Interviewer: The target is N-(5'-phosphoribosyl)anthranilate isomerase from Leptospira, an enzyme of tryptophan biosynthesis.

The target sequence is: MGTKYQIKICGIKDLTTLELCQKLGVDFVGLNFSPRSPRKIDPIMAEELLSIRHLPGFPKLVFLFFENSTEEIQKITEQFQPDLVQLIRGDQWVTKDLWDSLTKKKQLLPAIRIQSPIDSDETLEPNSELVILDSFQKGLGGGSGHTFPWEYVTNVKRPYLLAGGITPDNVKLALDTLHPFGIDVASGVETDGKKDPNKIIQLVQNVRNL

The starting design, a 65-residue minibinder, is: MSEEEKAVVRLAKEILEEKAGRLEERYVRILSALLARFEATGAPHMFIRLKHFTEIVEKELKKNQ

The two are predicted to dock like this:
């Protein structure tokens, strides 16, 4: 089946959801430590969730921070050794030294808010191997649930995960329109603020043409 | 296994064998799982998690004295 698009499921708070993602072959899973997130977890919950990290085919582990102190980010990252650290470009709590250190280790996953068309010559964080292009509102740590005009990023040629309002119902159109490296989904697979296993299954099936 | 790794493993085992009744079930479950994973794999990242969680458990035990 042609190009294999990557799938990230973000804001996981329970073991059942994480195990489902592992079984479905989801490519990335996100755990959120931001004090601004309704999906925030703490280190004790992180240990419980990561009890299954040893399983074959476990997704790449992404830790999300927004408005966390640099010291907290470093401590949690050292403790759990995630594959990637997702930080929002322009977060005033993140020092340049931390940003550059994570970039040098190839561990940084920058999240970039898209508010206007991106010119074809813009490189968008060229020192990072992957970025997230998201519609989140200023002051939120991501996960707004709204799409942005996809024509804003039709000129982007580097690898990125498309985020912001992606659902099982719109993901095929998003992929056919933009051909991103993959997608990043949080609220689009939730019902009443909780991860919905049927929506996760439907999303994966629609991405994989199953 | 390094001397530090041996010391942490001994401490975690001692807590689970002698002090588990003083802890909430979730602490016992997590500590036991981390210990088992580290002993089975010898992986350095598993040691880091075991060490840090054992420290959390020690702090919890002191609060309950």
């Amino acid at each position: 089946m042609g190009t294999k698009y990557q799938i990230k499921i973000c804001g996981i708070k329970d073991l059942t959801t994480l195990e489902l993602c592992q079984k479905l072959g989801v490519d990335f899973v996100g755990l959120n430590f931001s004090p601004r997130s309704p999906r925030k977890i703490d280190p004790i919950m992180a240990e419980e969730l990561l009890s299954i990290r040893h399983l074959p085919g476990f997704p790449k582990l992404v830790f999300l921070f927004f408005e966390n102190s640099t010291e907290e980010i470093q401590k949690i990252t050292e403790q759990f050794q995630p594959d990637l650290v997702q930080l929002i470009r322009g977060d005033q709590w993140v020092t340049k030294d931390l940003w550059d250190s994570l970039t040098k280790k190839k561990q940084l996953l920058p999240a970039i808010r898209i508010q206007s068309p991106i010119d074809s010559d813009e490189t968008l964080e060229p020192n990072s191997e992957l970025v997230i292009l998201d519609s989140f509102q200023k002051g939120l740590g991501g996960g707004s649930g709204h799409t942005f005009p996809w024509e804003y990023v039709t000129n982007v040629k580097r690898p990125y995960l498309l985020a912001g309002g992606i659902t099982p119902d719109n993901v095929k159109l998003a992929l056919d329109t933009l051909h991103p490296f993959g997608i990043d989904v949080a609220s689009g697979v939730e019902t009443d603020g909780k991860k919905d296993p049927n929506k996760i299954i439907q999303l994966v099936q629609n991405v994989r043409n199953l | 296994m390094s001397e530090e790794e041996k010391a942490v493993v001994r401490l975690a085992k001692e807590i689970l064998e002698e002090k588990a009744g003083r802890l909430e079930e979730r602490y016992v479950r997590i500590l036991s799982a981390l210990l088992a994973r580290f002993e089975a794999t010898g992986a350095p990242h598993m040691f880091i998690r075991l060490k840090h969680f054992t420290e959390i458990v020690e702090k919890e035990l002191k609060k309950n004295q």

Which site are we discussing?

Designer: A mostly helical surface, with the target's Ile44, Glu47, Glu48 and Ser51 in one stretch and Lys75, Glu78, Gln79 and Phe80 in another, plus the loop residues Arg53, His54 and Gln81. All structures and binding outcomes here are computed, not measured.

Interviewer: Does H52Y weaken or strengthen the binder's grip?

Designer: It greatly strengthens the predicted grip. The starting design has no reliable placement, whereas Tyr52, on the binder's third helix, lies against the target's Lys75, Glu78 and Gln79 and hydrogen-bonds to Glu78. Its larger ring and hydroxyl plausibly suit these long, polar-tipped side chains. This becomes the best design so far.

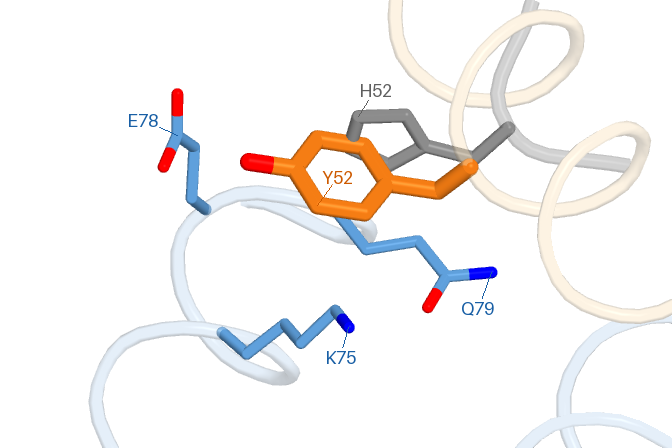
H52Y beside the target's Lys75, Glu78 and Gln79, with the old side chain gray, the new one orange and target residues blue. Only one of the repeated predictions is pictured each time, with dashes for its possible hydrogen bonds; the text counts only contacts that most of the models share.

Interviewer: What is the net effect of adding R26F, I30L and R37Q?

Designer: A large predicted loss, with no dependable pose. Beforehand, on the binder's second helix, Arg26 rests on the target's Ile44, Ile30 on Glu47 and Glu48, and Arg37 hydrogen-bonds to His54. All change together, so none can be singled out.

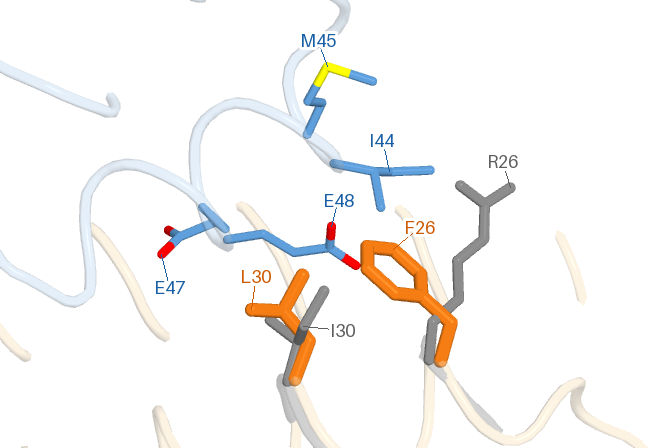
R26F and I30L overlaid on the earlier pose, near the target's Ile44, Glu47 and Glu48.

Interviewer: Would R49Q compromise the hold?

Designer: Yes, severely, in the prediction. Arg49, on the binder's third helix, packs against the target's Glu47 and forms a salt bridge with it. Glutamine is shorter and neutral, and the variant has no trustworthy placement, suggesting that the charge pairing anchors the binder.

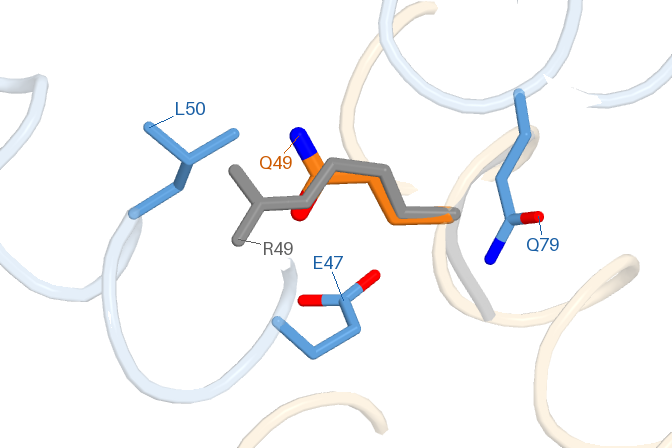
R49Q overlaid on the earlier pose, near the target's Glu47, Leu50 and Gln79.

Interviewer: Is the combination R29Y, Y52N and K59L deleterious?

Designer: Yes, it is predicted to be highly deleterious. On the second helix, binder position 29 trades a salt bridge with the target's Glu48 for packing on Ser51. Asn52 hydrogen-bonds to Gln79 but lacks tyrosine's broad contact. Leu59, on the third helix, removes a positive charge near the target's Lys75, yet neither that nor new packing by the binder's His45 and Arg49 appears to compensate.

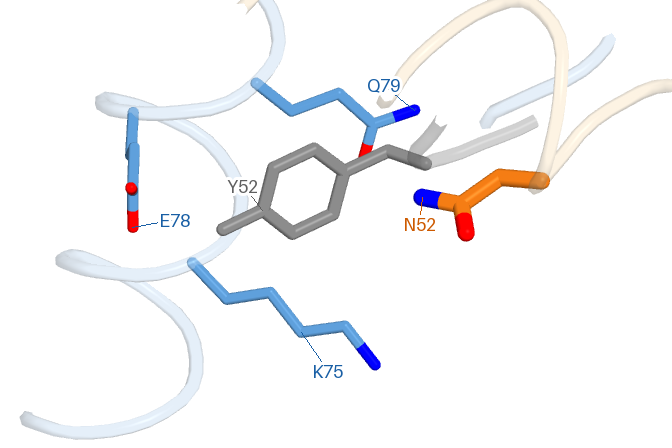
Y52N beside the target's Lys75, Glu78 and Gln79.

Interviewer: Does R37F favour or disfavour binding?

Designer: It disfavours predicted binding. The binder's Arg37 hydrogen-bonds to the target's His54, while phenylalanine cannot make that bond and finds no steady partner here. The H52Y design stays ahead.

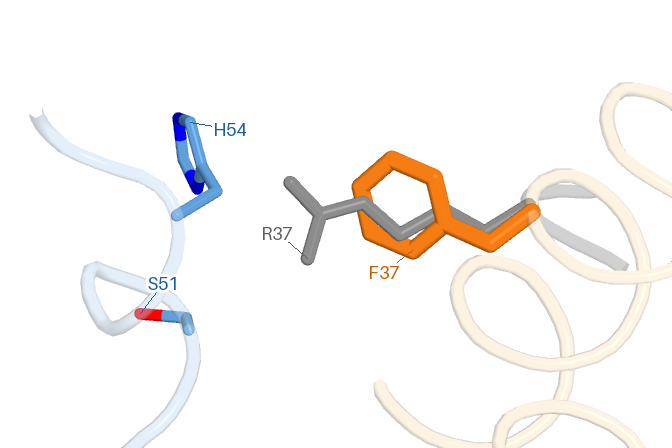
R37F near the target's Ser51 and His54.

Interviewer: Might the R49T variant bind more poorly?

Designer: Yes, far poorer binding is expected. Short, uncharged threonine cannot reproduce the binder's salt bridge to the target's Glu47, and no convincing pose emerges. As with glutamine, polarity alone seems insufficient.

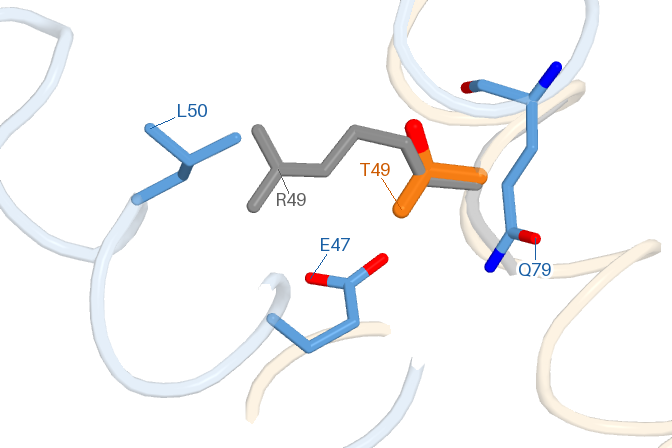
R49T overlaid on the earlier pose, near the target's Glu47, Leu50 and Gln79.

Interviewer: Does R26W tighten or loosen the grip?

Designer: It loosens the modelled grip drastically, leaving the placement uncertain. Although the binder's Arg26 lies on the target's hydrophobic Ile44, a big aromatic ring is no substitute. Arginine's flexibility may matter, or its charge near an acidic surface.

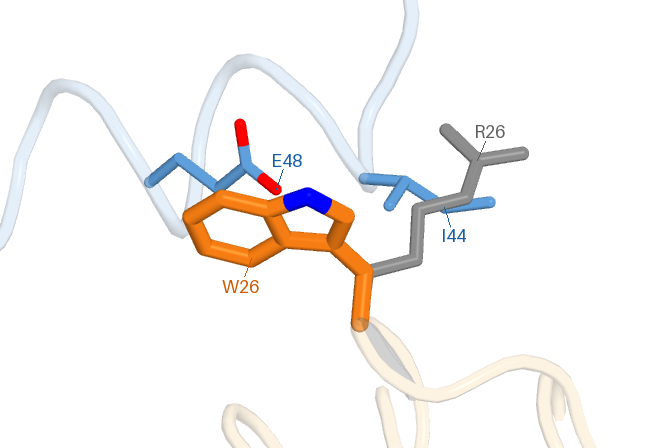
R26W overlaid on the earlier pose, near the target's Ile44 and Glu48.

Interviewer: What is the net effect of R26M, L34K and F53A?

Designer: A large loss in computed binding, without a reliable pose. The binder's Arg26 and third-helix Phe53 both cover the target's Ile44, and second-helix Leu34 leans on Glu47. Alanine removes most of a ring, and lysine's potential attraction to Glu47 brings no rescue, but the individual effects are unknown.

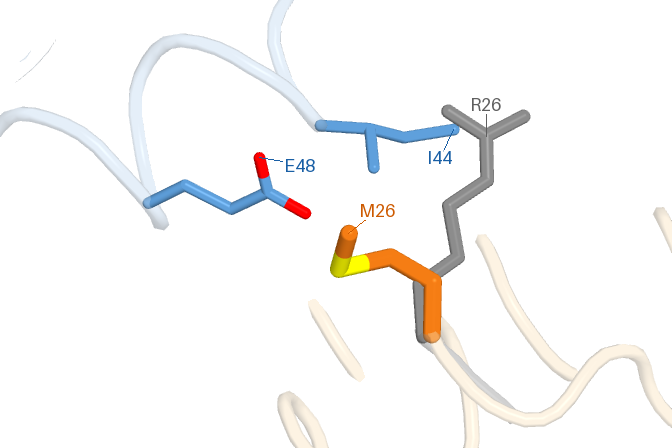
R26M overlaid on the earlier pose, near the target's Ile44 and Glu48.

Interviewer: Would I30L, Y52K and F53L compromise the hold?

Designer: Yes, the predicted hold is far weaker, with no settled placement. The binder loses the Tyr52 ring and its hydrogen bond to the target's Glu78, while the leucines reshape side chains that sat against Ile44, Glu47 and Glu48. Any of these could be responsible.

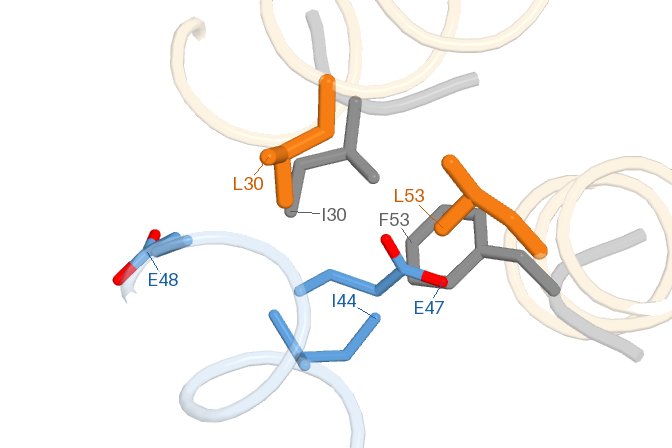
I30L and F53L near the target's Ile44, Glu47 and Glu48.

Interviewer: Are Y52A, I56R and K59E deleterious together?

Designer: Yes, strongly so in the model. The binder's Ala52 reaches only the target's Gln79, and third-helix position 56 shifts from Ile44 to Pro43. Glu59 could in principle pair with the target's Lys75, but makes no lasting contact. Lost packing is the likely cost.

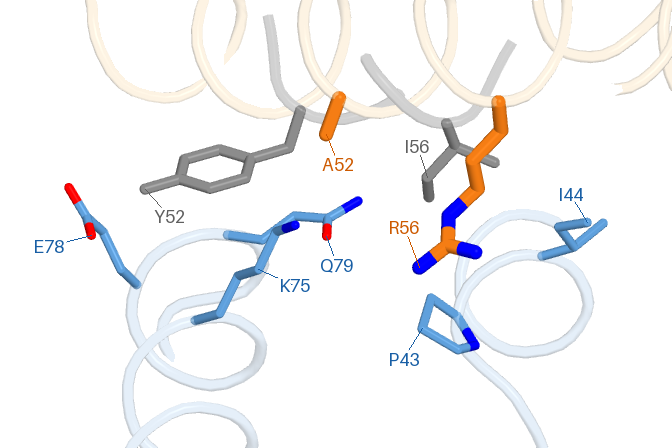
Y52A and I56R near the target's Pro43, Ile44, Lys75, Glu78 and Gln79.

Interviewer: Does K59R favour or disfavour binding?

Designer: Neither, by prediction, so Lys59 stays in the binder. Arginine leaves a positive charge near the target's Lys75, just as lysine does. The binder's Arg37 also loses its hydrogen bond to His54, so that bond alone may not explain the R37F result.

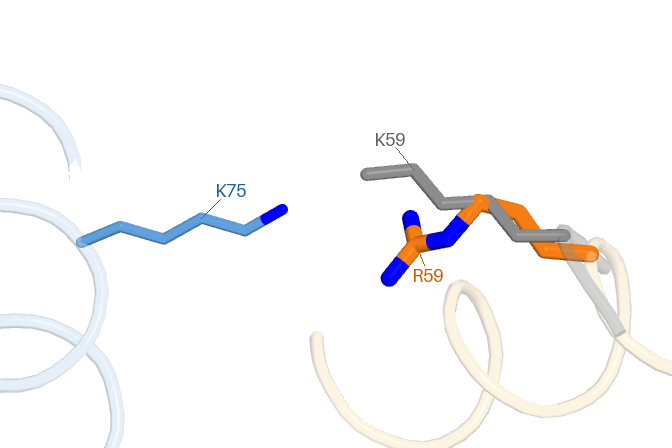
K59R beside the target's Lys75.

Interviewer: Might a variant with R29N, L34Y and I48T bind more poorly?

Designer: Yes, it is expected to bind much more poorly, and its pose is unresolved. The mutations remove the binder's salt bridge to the target's Glu48, enlarge the side chain against Glu47, and shrink the third-helix residue resting on Gln79. Their shares of the damage cannot be separated.

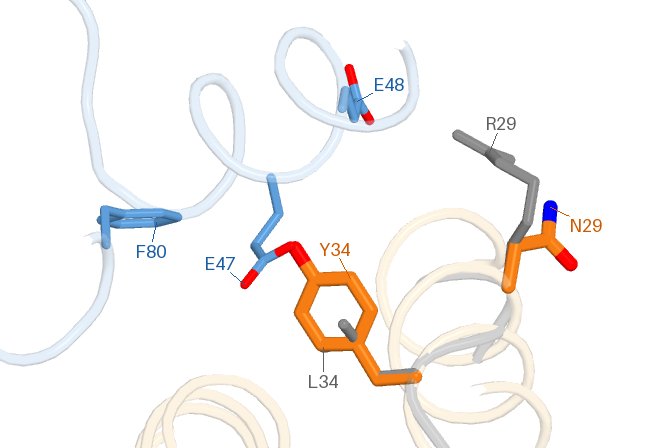
L34Y and R29N overlaid on the earlier pose, near the target's Glu47, Glu48 and Phe80.

Interviewer: Do A33F, A36G and R37F weaken or strengthen the grip?

Designer: They strengthen the predicted grip. On the binder's second helix, Phe33 reaches the target's Ser51, where alanine had no steady contact, and Phe37 packs against His54. Gly36 remains out of contact. The binder's Arg49 now also meets the target's Phe80 and hydrogen-bonds to the Leu50 backbone, despite approaching the like-charged Arg53.

R37F fares worse alone, so its effect seems to depend on its neighbours. Perhaps the rings, a helical turn apart, support each other. All three mutations join H52Y in the best design so far.

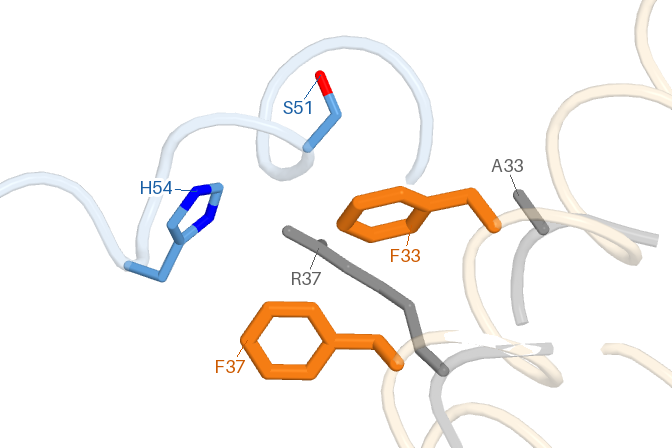
R37F and A33F beside the target's Ser51 and His54.

Interviewer: What is the net effect of Y52I on that design?

Designer: A net loss in predicted binding. The binder's Ile52 keeps contact with the target's Gln79 but gives up Lys75 and the hydrogen bond to Glu78. Its neighbours Ile48 and Phe53 also lose contact with Gln79 and Glu47, respectively. Hydrophobicity alone apparently cannot replace tyrosine's reach and hydroxyl.

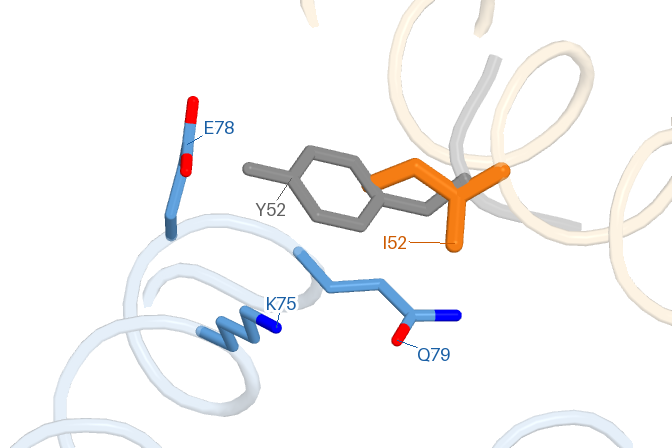
Y52I beside the target's Lys75, Glu78 and Gln79.

Interviewer: Would R29S, R49L and I56A compromise the hold?

Designer: Yes, the modelled hold suffers badly, and no credible pose remains. The binder gives up its salt bridges to the target's Glu48 and Glu47, along with bulk against Ile44. Earlier single mutations suggest that losing Arg49 could be enough.

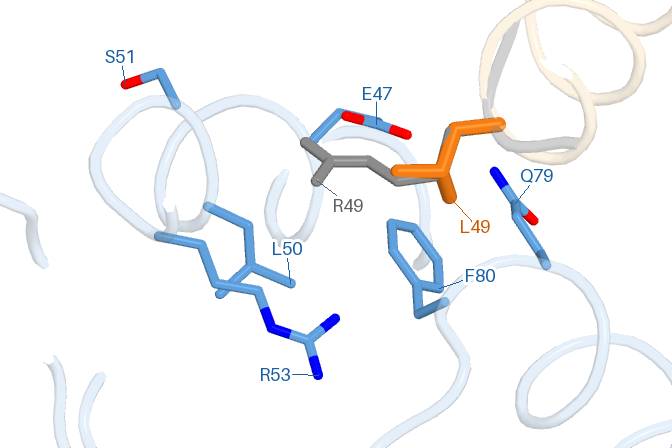
R49L overlaid on the earlier pose, near the target's Glu47, Leu50, Arg53 and Phe80.

Interviewer: Is the set R10E, A43D and T54V deleterious?

Designer: No, it is predicted to be advantageous, and all three are kept. These positions lie in the binder's first helix, a loop and the third helix, respectively. None touches the target steadily before or after, so the contacts don't explain the gain.

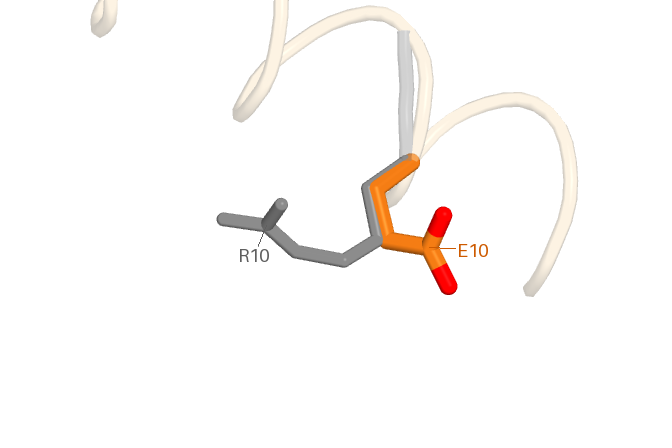
R10E, with no target residue close enough to be drawn.

Interviewer: Does Y27L favour or disfavour binding?

Designer: It strongly disfavours predicted binding, leaving no dependable placement. Tyr27, on the binder's second helix, lies against the target's Ile44. Leucine is hydrophobic too, so the ring's shape or its hydroxyl probably matters.

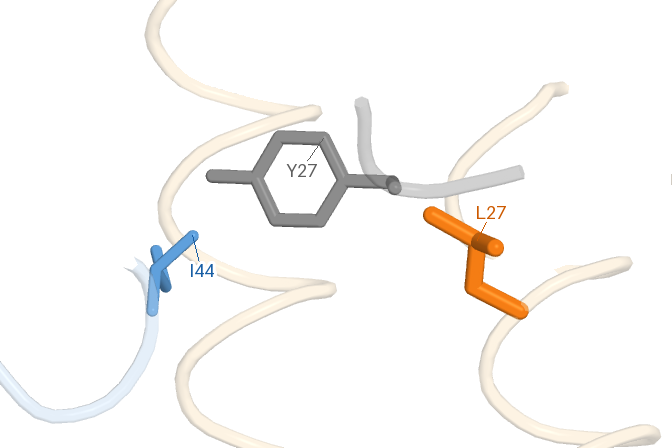
Y27L overlaid on the earlier pose, near the target's Ile44.

Interviewer: Which design is best overall?

Designer: The one carrying R10E, A33F, A36G, R37F, A43D, H52Y and T54V. Its interface is confidently modelled, and its predicted binding is far better than the starting design's.

Its sequence is: MSEEEKAVVELAKEILEEKAGRLEERYVRILSFLLGFFEATGDPHMFIRLKYFVEIVEKELKKNQ

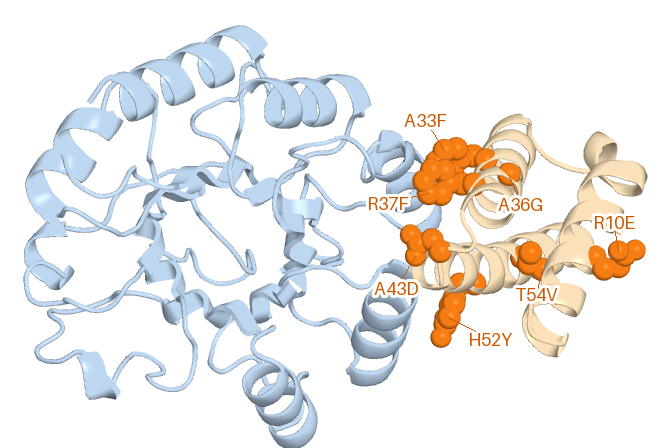
The final complex, with the target pale blue, the binder pale orange and side chains that differ from the start as orange spheres.

Interviewer: What does this target want from a binder?

Designer: The predictions favour tyrosine at binder position 52, spanning the target's Lys75, Glu78 and Gln79, and a long, positive arginine at 49, paired with Glu47. They favour keeping the binder's Arg26 and Tyr27 against Ile44. Phenylalanines at 33 and 37, introduced with Gly36, cover the target's Ser51 and His54.

Less well isolated are the binder's Arg29, paired with Glu48, its His45, hydrogen-bonded to Gln81, and the hydrophobic packing by its Ile30, Leu34, Ile48, Phe53 and Ile56.

The predictions argue against neutralising Arg49, replacing either interface tyrosine with an aliphatic residue, putting tryptophan at 26, or introducing Phe37 on its own.